Q: The target is a TonB family protein from Flavobacteriaceae, possibly a single domain of it: MKKLLVITCFLLGGMGFANAQQTSPVWPGCEDAEDVKKCFNQKLSQHVRENYEYPKNAAGEYVRGKVTISFQIDENGKVLVNSVEGAKPKVNQAAKEMILKIPEMEPGTLNGEPDARNFTVPFNF

The starting design is an 86-residue minibinder: SVESDKNEIISILERLYKKAPEELKKLIKKIIEQVRKAKKVEDLKKALKLLKELEKKVKKIGGGIDEDELEDAIVLAKMAIEEEEQ

How does it sit on the target?

A: Every structure and outcome here is predicted, with no binding measurements behind it. The binder mainly uses helix 4. Its D68 hydrogen-bonds to the backbone of target A58, and both D68 and E71 form salt bridges with target K90. Binder D72, V75 and L76 gather around target P89, with V75 also reaching Q93, while M79 lies against target V84, N92 and Q93. Farther along, binder E82 pairs with target K96, and the terminal Q86 hydrogen-bonds to the backbone of target V81.

Q: The first round is E67D+D68R+E71Q. Describe the change in predicted affinity.

A: E67 grazes target A58, and the other two hold target K90. Predicted affinity falls sharply, and no reliable binding arrangement emerges. Removing both acidic partners of K90 and adding a positive charge is a likely cause, though the mutations are not separated.

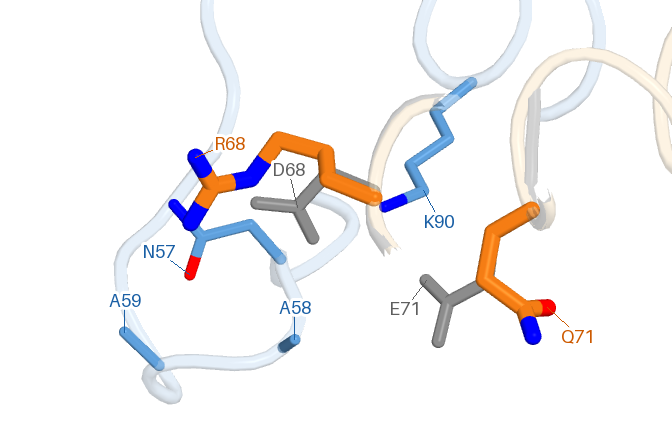
D68R and E71Q laid onto the earlier pose near target N57, A58, A59 and K90, with old side chains gray, new ones orange and target residues blue. Dashes in these pictures mark polar contacts in a single prediction; the text goes by what most predictions agree on, which may be fewer bonds.

Q: How would binding shift if the binder took on I61N+D68E+E82K?

A: I61, in helix 3, has no lasting target contact, while D68 and E82 each pair with a target lysine. Binding would likely weaken greatly, and the binder's placement becomes uncertain. K82 may repel target K96, but either other mutation could contribute.

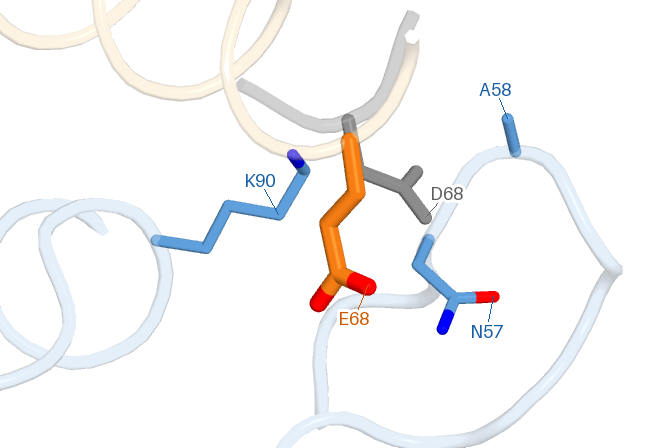
D68E beside target N57, A58 and K90.

Q: Would E22P be preferred over the working design, still the starting one?

A: E22 sits in helix 2, off the interface. No, the working design is predicted to bind better. P22 makes no contact either, so the cost may come from proline's constraint on the helical backbone.

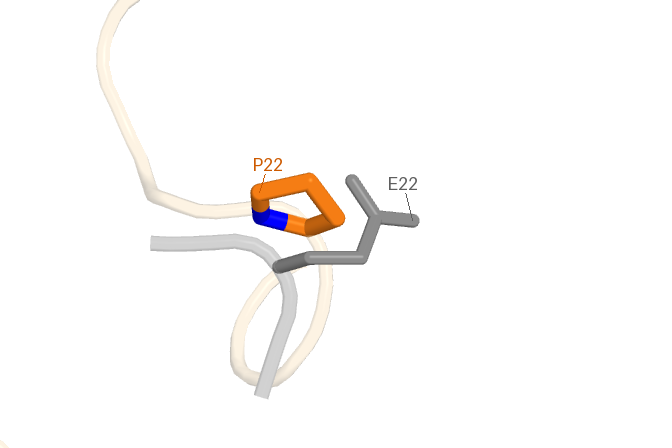
E22P, with no target residue close enough to draw.

Q: What would you anticipate from G64K?

A: G64 is a loop residue that does not engage the target. Essentially no change is expected, and the mutation is not kept. The lysine also finds no partner on the target.

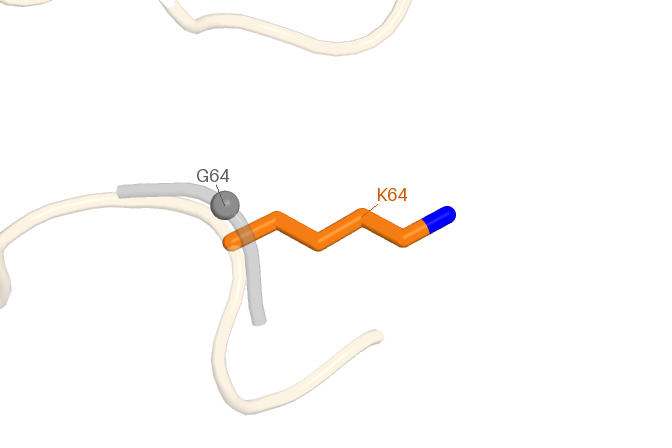
G64K, with no target residue in drawing range.

Q: True or false: L76F, at a leucine touching target P89, makes a weaker binder.

A: True, it is predicted to be much weaker. F76 touches target A87 and P89, but the binder shifts. Its S1 and S4 gain hydrogen bonds to target E85, while D68 and Q86 lose theirs to the target backbone. The larger ring seems to fit only by displacing both ends of the interface.

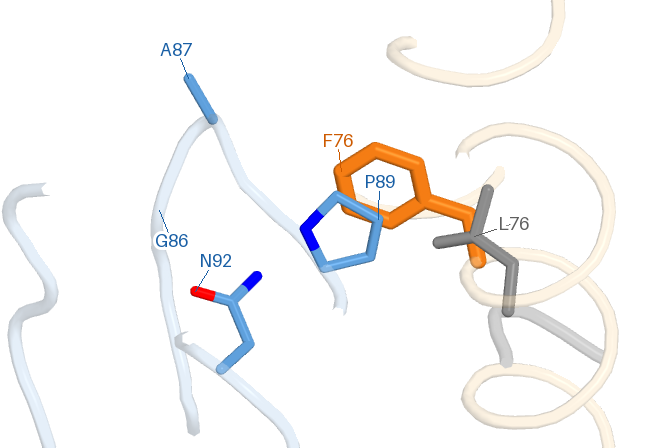
L76F near target G86, A87, P89 and N92.

Q: Does E67Q, at the residue grazing target A58, tend to improve or spoil binding?

A: It improves predicted binding and enters the working design. Q67 still only brushes A58, so the contacts do not explain the gain. Removing a charge from a very acidic stretch of the binder may ease local repulsion.

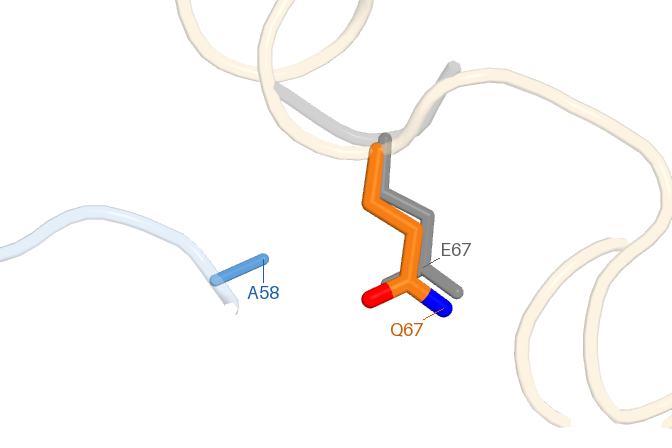
E67Q beside target A58.

Q: How does predicted affinity change with I12R+K52E+G64K?

A: I12 in helix 1, K52 in helix 3 and G64 all lack stable target contacts. Predicted affinity rises, and all three mutations are carried forward. Only R12 reaches the target, lightly touching A87 and P89. That makes it a plausible contributor, but this round cannot assign credit.

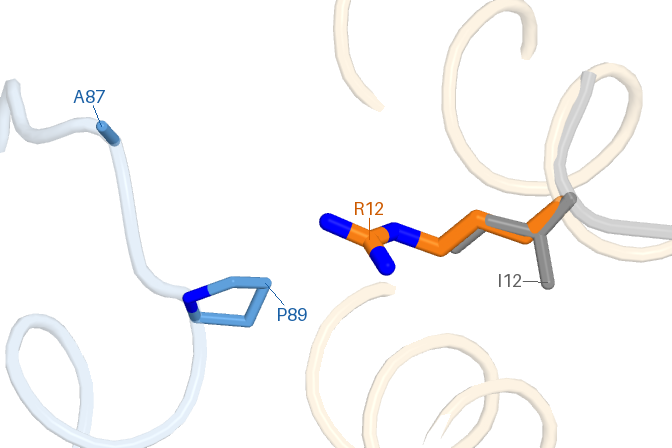
I12R near target A87 and P89.

Q: How would binding shift with G62A?

A: G62 lies in a loop, clear of the target. Binding would likely weaken severely, with no dependable placement of the binder. The loop leading to helix 4 may need a backbone shape that glycine adopts more easily than alanine.

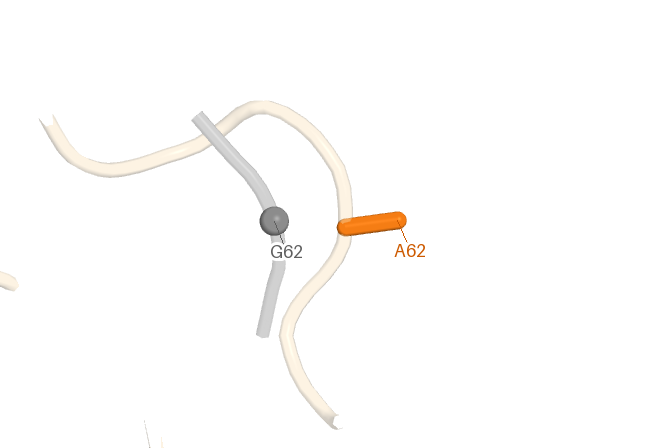
G62A, with no target residue near enough to show.

Q: Would M79L be preferred over the working design?

A: At this stage M79 touches target V84, N92, Q93 and K96. No, the working design binds better in the predictions. L79 retains only Q93, although binder V75 picks up target K90. The shorter, branched leucine probably cannot spread across this surface as flexible methionine does.

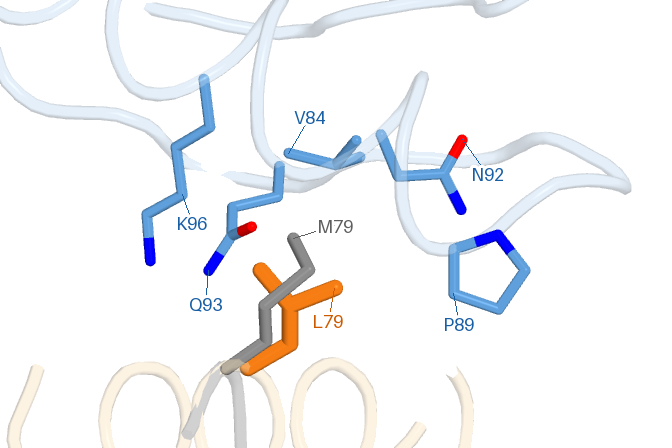
M79L among target V84, P89, N92, Q93 and K96.

Q: What outcome would you anticipate for K29E?

A: K29, in helix 2, is outside the interface. Predicted binding is about the same, so the lysine stays. E29 is also out of contact, which probably explains why reversing the charge matters little.

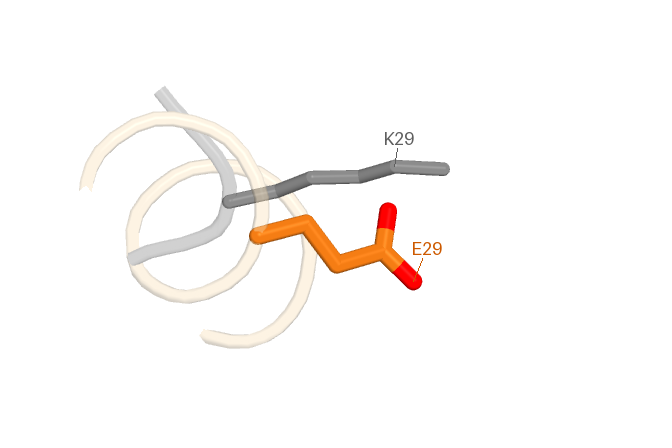
K29E, with no target residue close enough to draw.

Q: True or false: L27F+D66A+E82K weakens binding.

A: L27 in helix 2 and D66 in a loop do not engage the target, whereas E82 pairs with target K96. True, computed binding is far weaker. K82 has no partner, and binder M79 loses target V84 and K96. Binder D72 replaces D68 in bridging to target K90, and D68 gains contact with target N57. The charge reversal at 82 is a natural suspect, but it is not isolated.

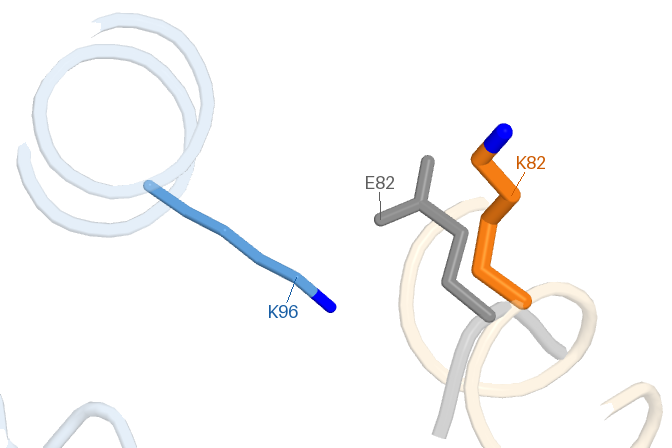
E82K beside target K96.

Q: Does D5Y tend to improve or spoil binding?

A: D5, in helix 1, has no regular contact with the target. The mutation improves modelled binding and joins the working design. Y5 makes no lasting contact either, and binder M79 loses its touch on target K96, so the contacts leave this gain unexplained.

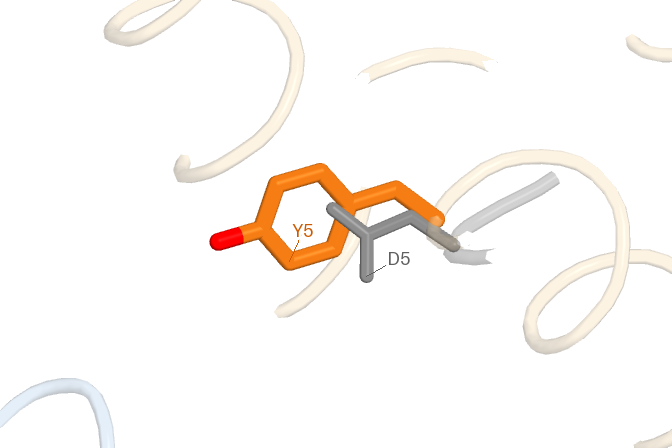
D5Y, with no target residue in drawing range.

Q: Describe the change in predicted affinity from K39P+D68E+K78L.

A: K39 is in a loop off the interface, D68 holds target A58 and K90, and K78 in helix 4 skims target Q93. Predicted affinity falls steeply, leaving no trustworthy arrangement. Glutamate keeps the charge at 68 but may be too long for the backbone hydrogen bond. The proline or leucine could also be responsible.

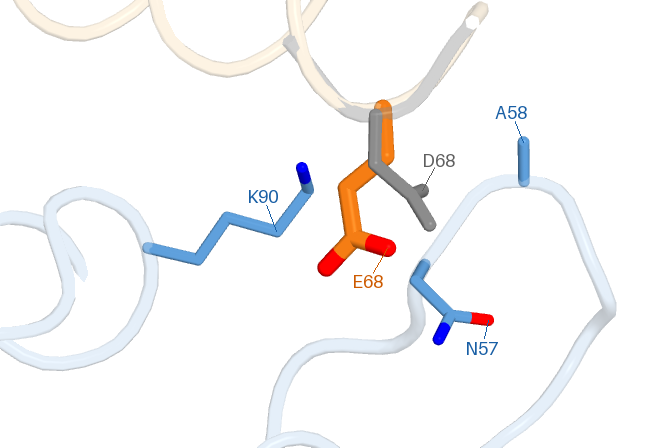
D68E near target N57, A58 and K90.

Q: How would binding shift with R12I, which restores the starting residue?

A: R12 now rests against target P89. Binding would likely weaken. Isoleucine loses that contact, and this single reversal supports a role for arginine in the earlier gain from I12R+K52E+G64K.

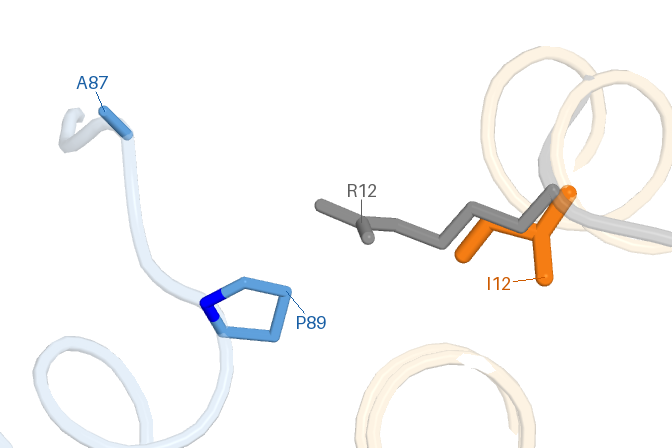
R12I beside target A87 and P89.

Q: Would V75A, at the valine against target P89 and Q93, be preferred over the working design?

A: No, the working design is expected to bind far better. A75 still touches both residues. Binder K78 gains contact with target Q93, and M79 gains packing and a backbone hydrogen bond with target K96. These additions apparently cannot replace valine's nonpolar bulk at the centre of the interface.

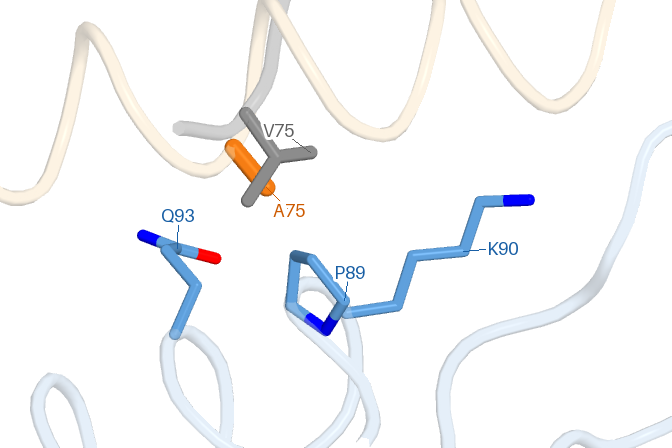
V75A among target P89, K90 and Q93.

Q: R12K+V75N+E82K changes two neighbours of target P89 and the partner of target K96. What would you anticipate?

A: A large decline in predicted binding, with no clear docking position. Polar asparagine may suit the proline surface poorly, and lysine at 82 may repel K96, but the three effects cannot be told apart.

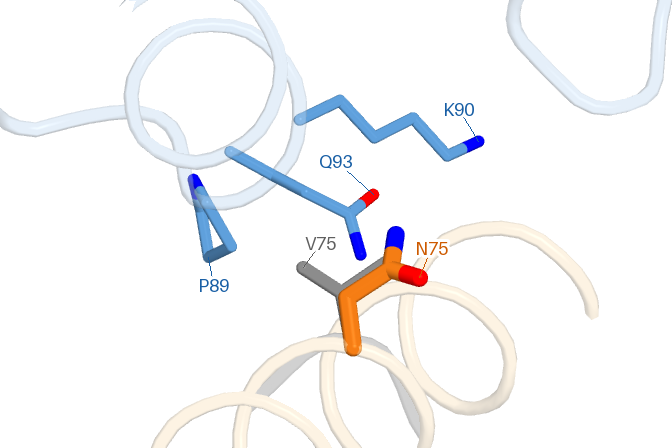
V75N laid onto the earlier pose near target P89, K90 and Q93.

Q: True or false: Q86D, at the residue bonded to the backbone of target V81, makes a weaker binder.

A: True, it is predicted to be much weaker. D86 keeps no stable contact. Aspartate is shorter and lacks glutamine's hydrogen-bond-donating amide, which probably costs this end of the binder its attachment.

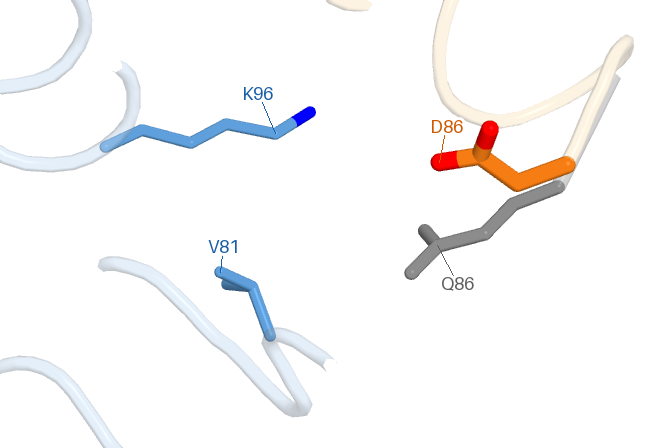
Q86D near target V81 and K96.

Q: Does R12W, replacing the arginine against target P89, improve or spoil binding?

A: It badly spoils modelled binding. W12 still meets P89, but binder E71 loses a contact it has with target A58 in the working design. Touching the proline is evidently not enough, and the rigid ring may disturb how helix 4 sits.

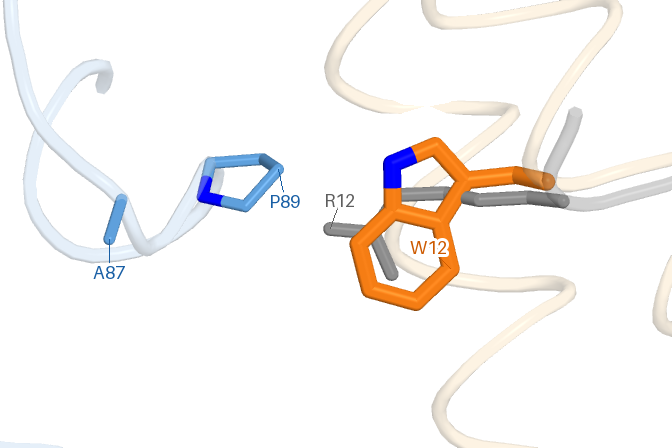
R12W beside target A87 and P89.

Q: And how does predicted affinity change with R12A at that same contact?

A: Predicted affinity drops greatly, and the binder can no longer be placed with confidence. Alanine is presumably too short to reach target P89. Isoleucine also lacks that contact yet costs less, so side-chain bulk may matter within the binder too.

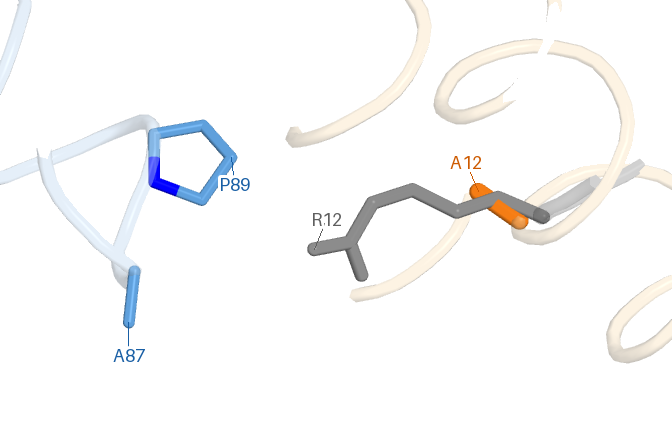
R12A near target A87 and P89.

Q: Which design comes out best overall?

A: The one carrying D5Y+I12R+K52E+G64K+E67Q. It has a confidently modelled interface and is predicted to bind far better than the start: SVESYKNEIISRLERLYKKAPEELKKLIKKIIEQVRKAKKVEDLKKALKLLEELEKKVKKIGGKIDQDELEDAIVLAKMAIEEEEQ

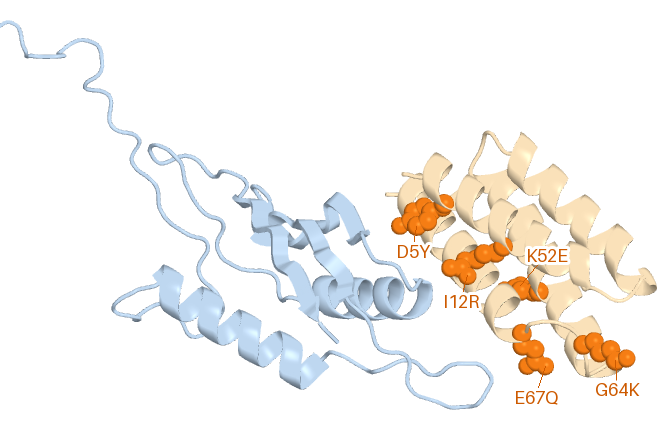
The whole final complex, with the target pale blue, the binder pale orange and side chains that differ from the start as orange spheres.

Q: What does this target want from a binder?

A: The predictions favor a helix with a closely fitted nonpolar centre and acidic flanks. Binder V75 and L76, alongside D72, cover target P89, and flexible M79 spans target V84, N92 and Q93. Size matters here, since alanine at 75, phenylalanine at 76 and leucine at 79 each lower predicted binding.

On the flanks, they favor binder D68 and E71 facing target K90, and E82 facing target K96, although those acids are only ever changed alongside other residues. They also favor glutamine at 86 for the backbone of target V81, and long, flexible arginine at 12 beside P89 over isoleucine, tryptophan or alanine.

Beyond the main contacts, binder Q67 and Y5 help for reasons the contacts do not reveal. The predictions argue against alanine in place of the loop glycine at 62 and against proline at 22, even though neither starting residue engages the target.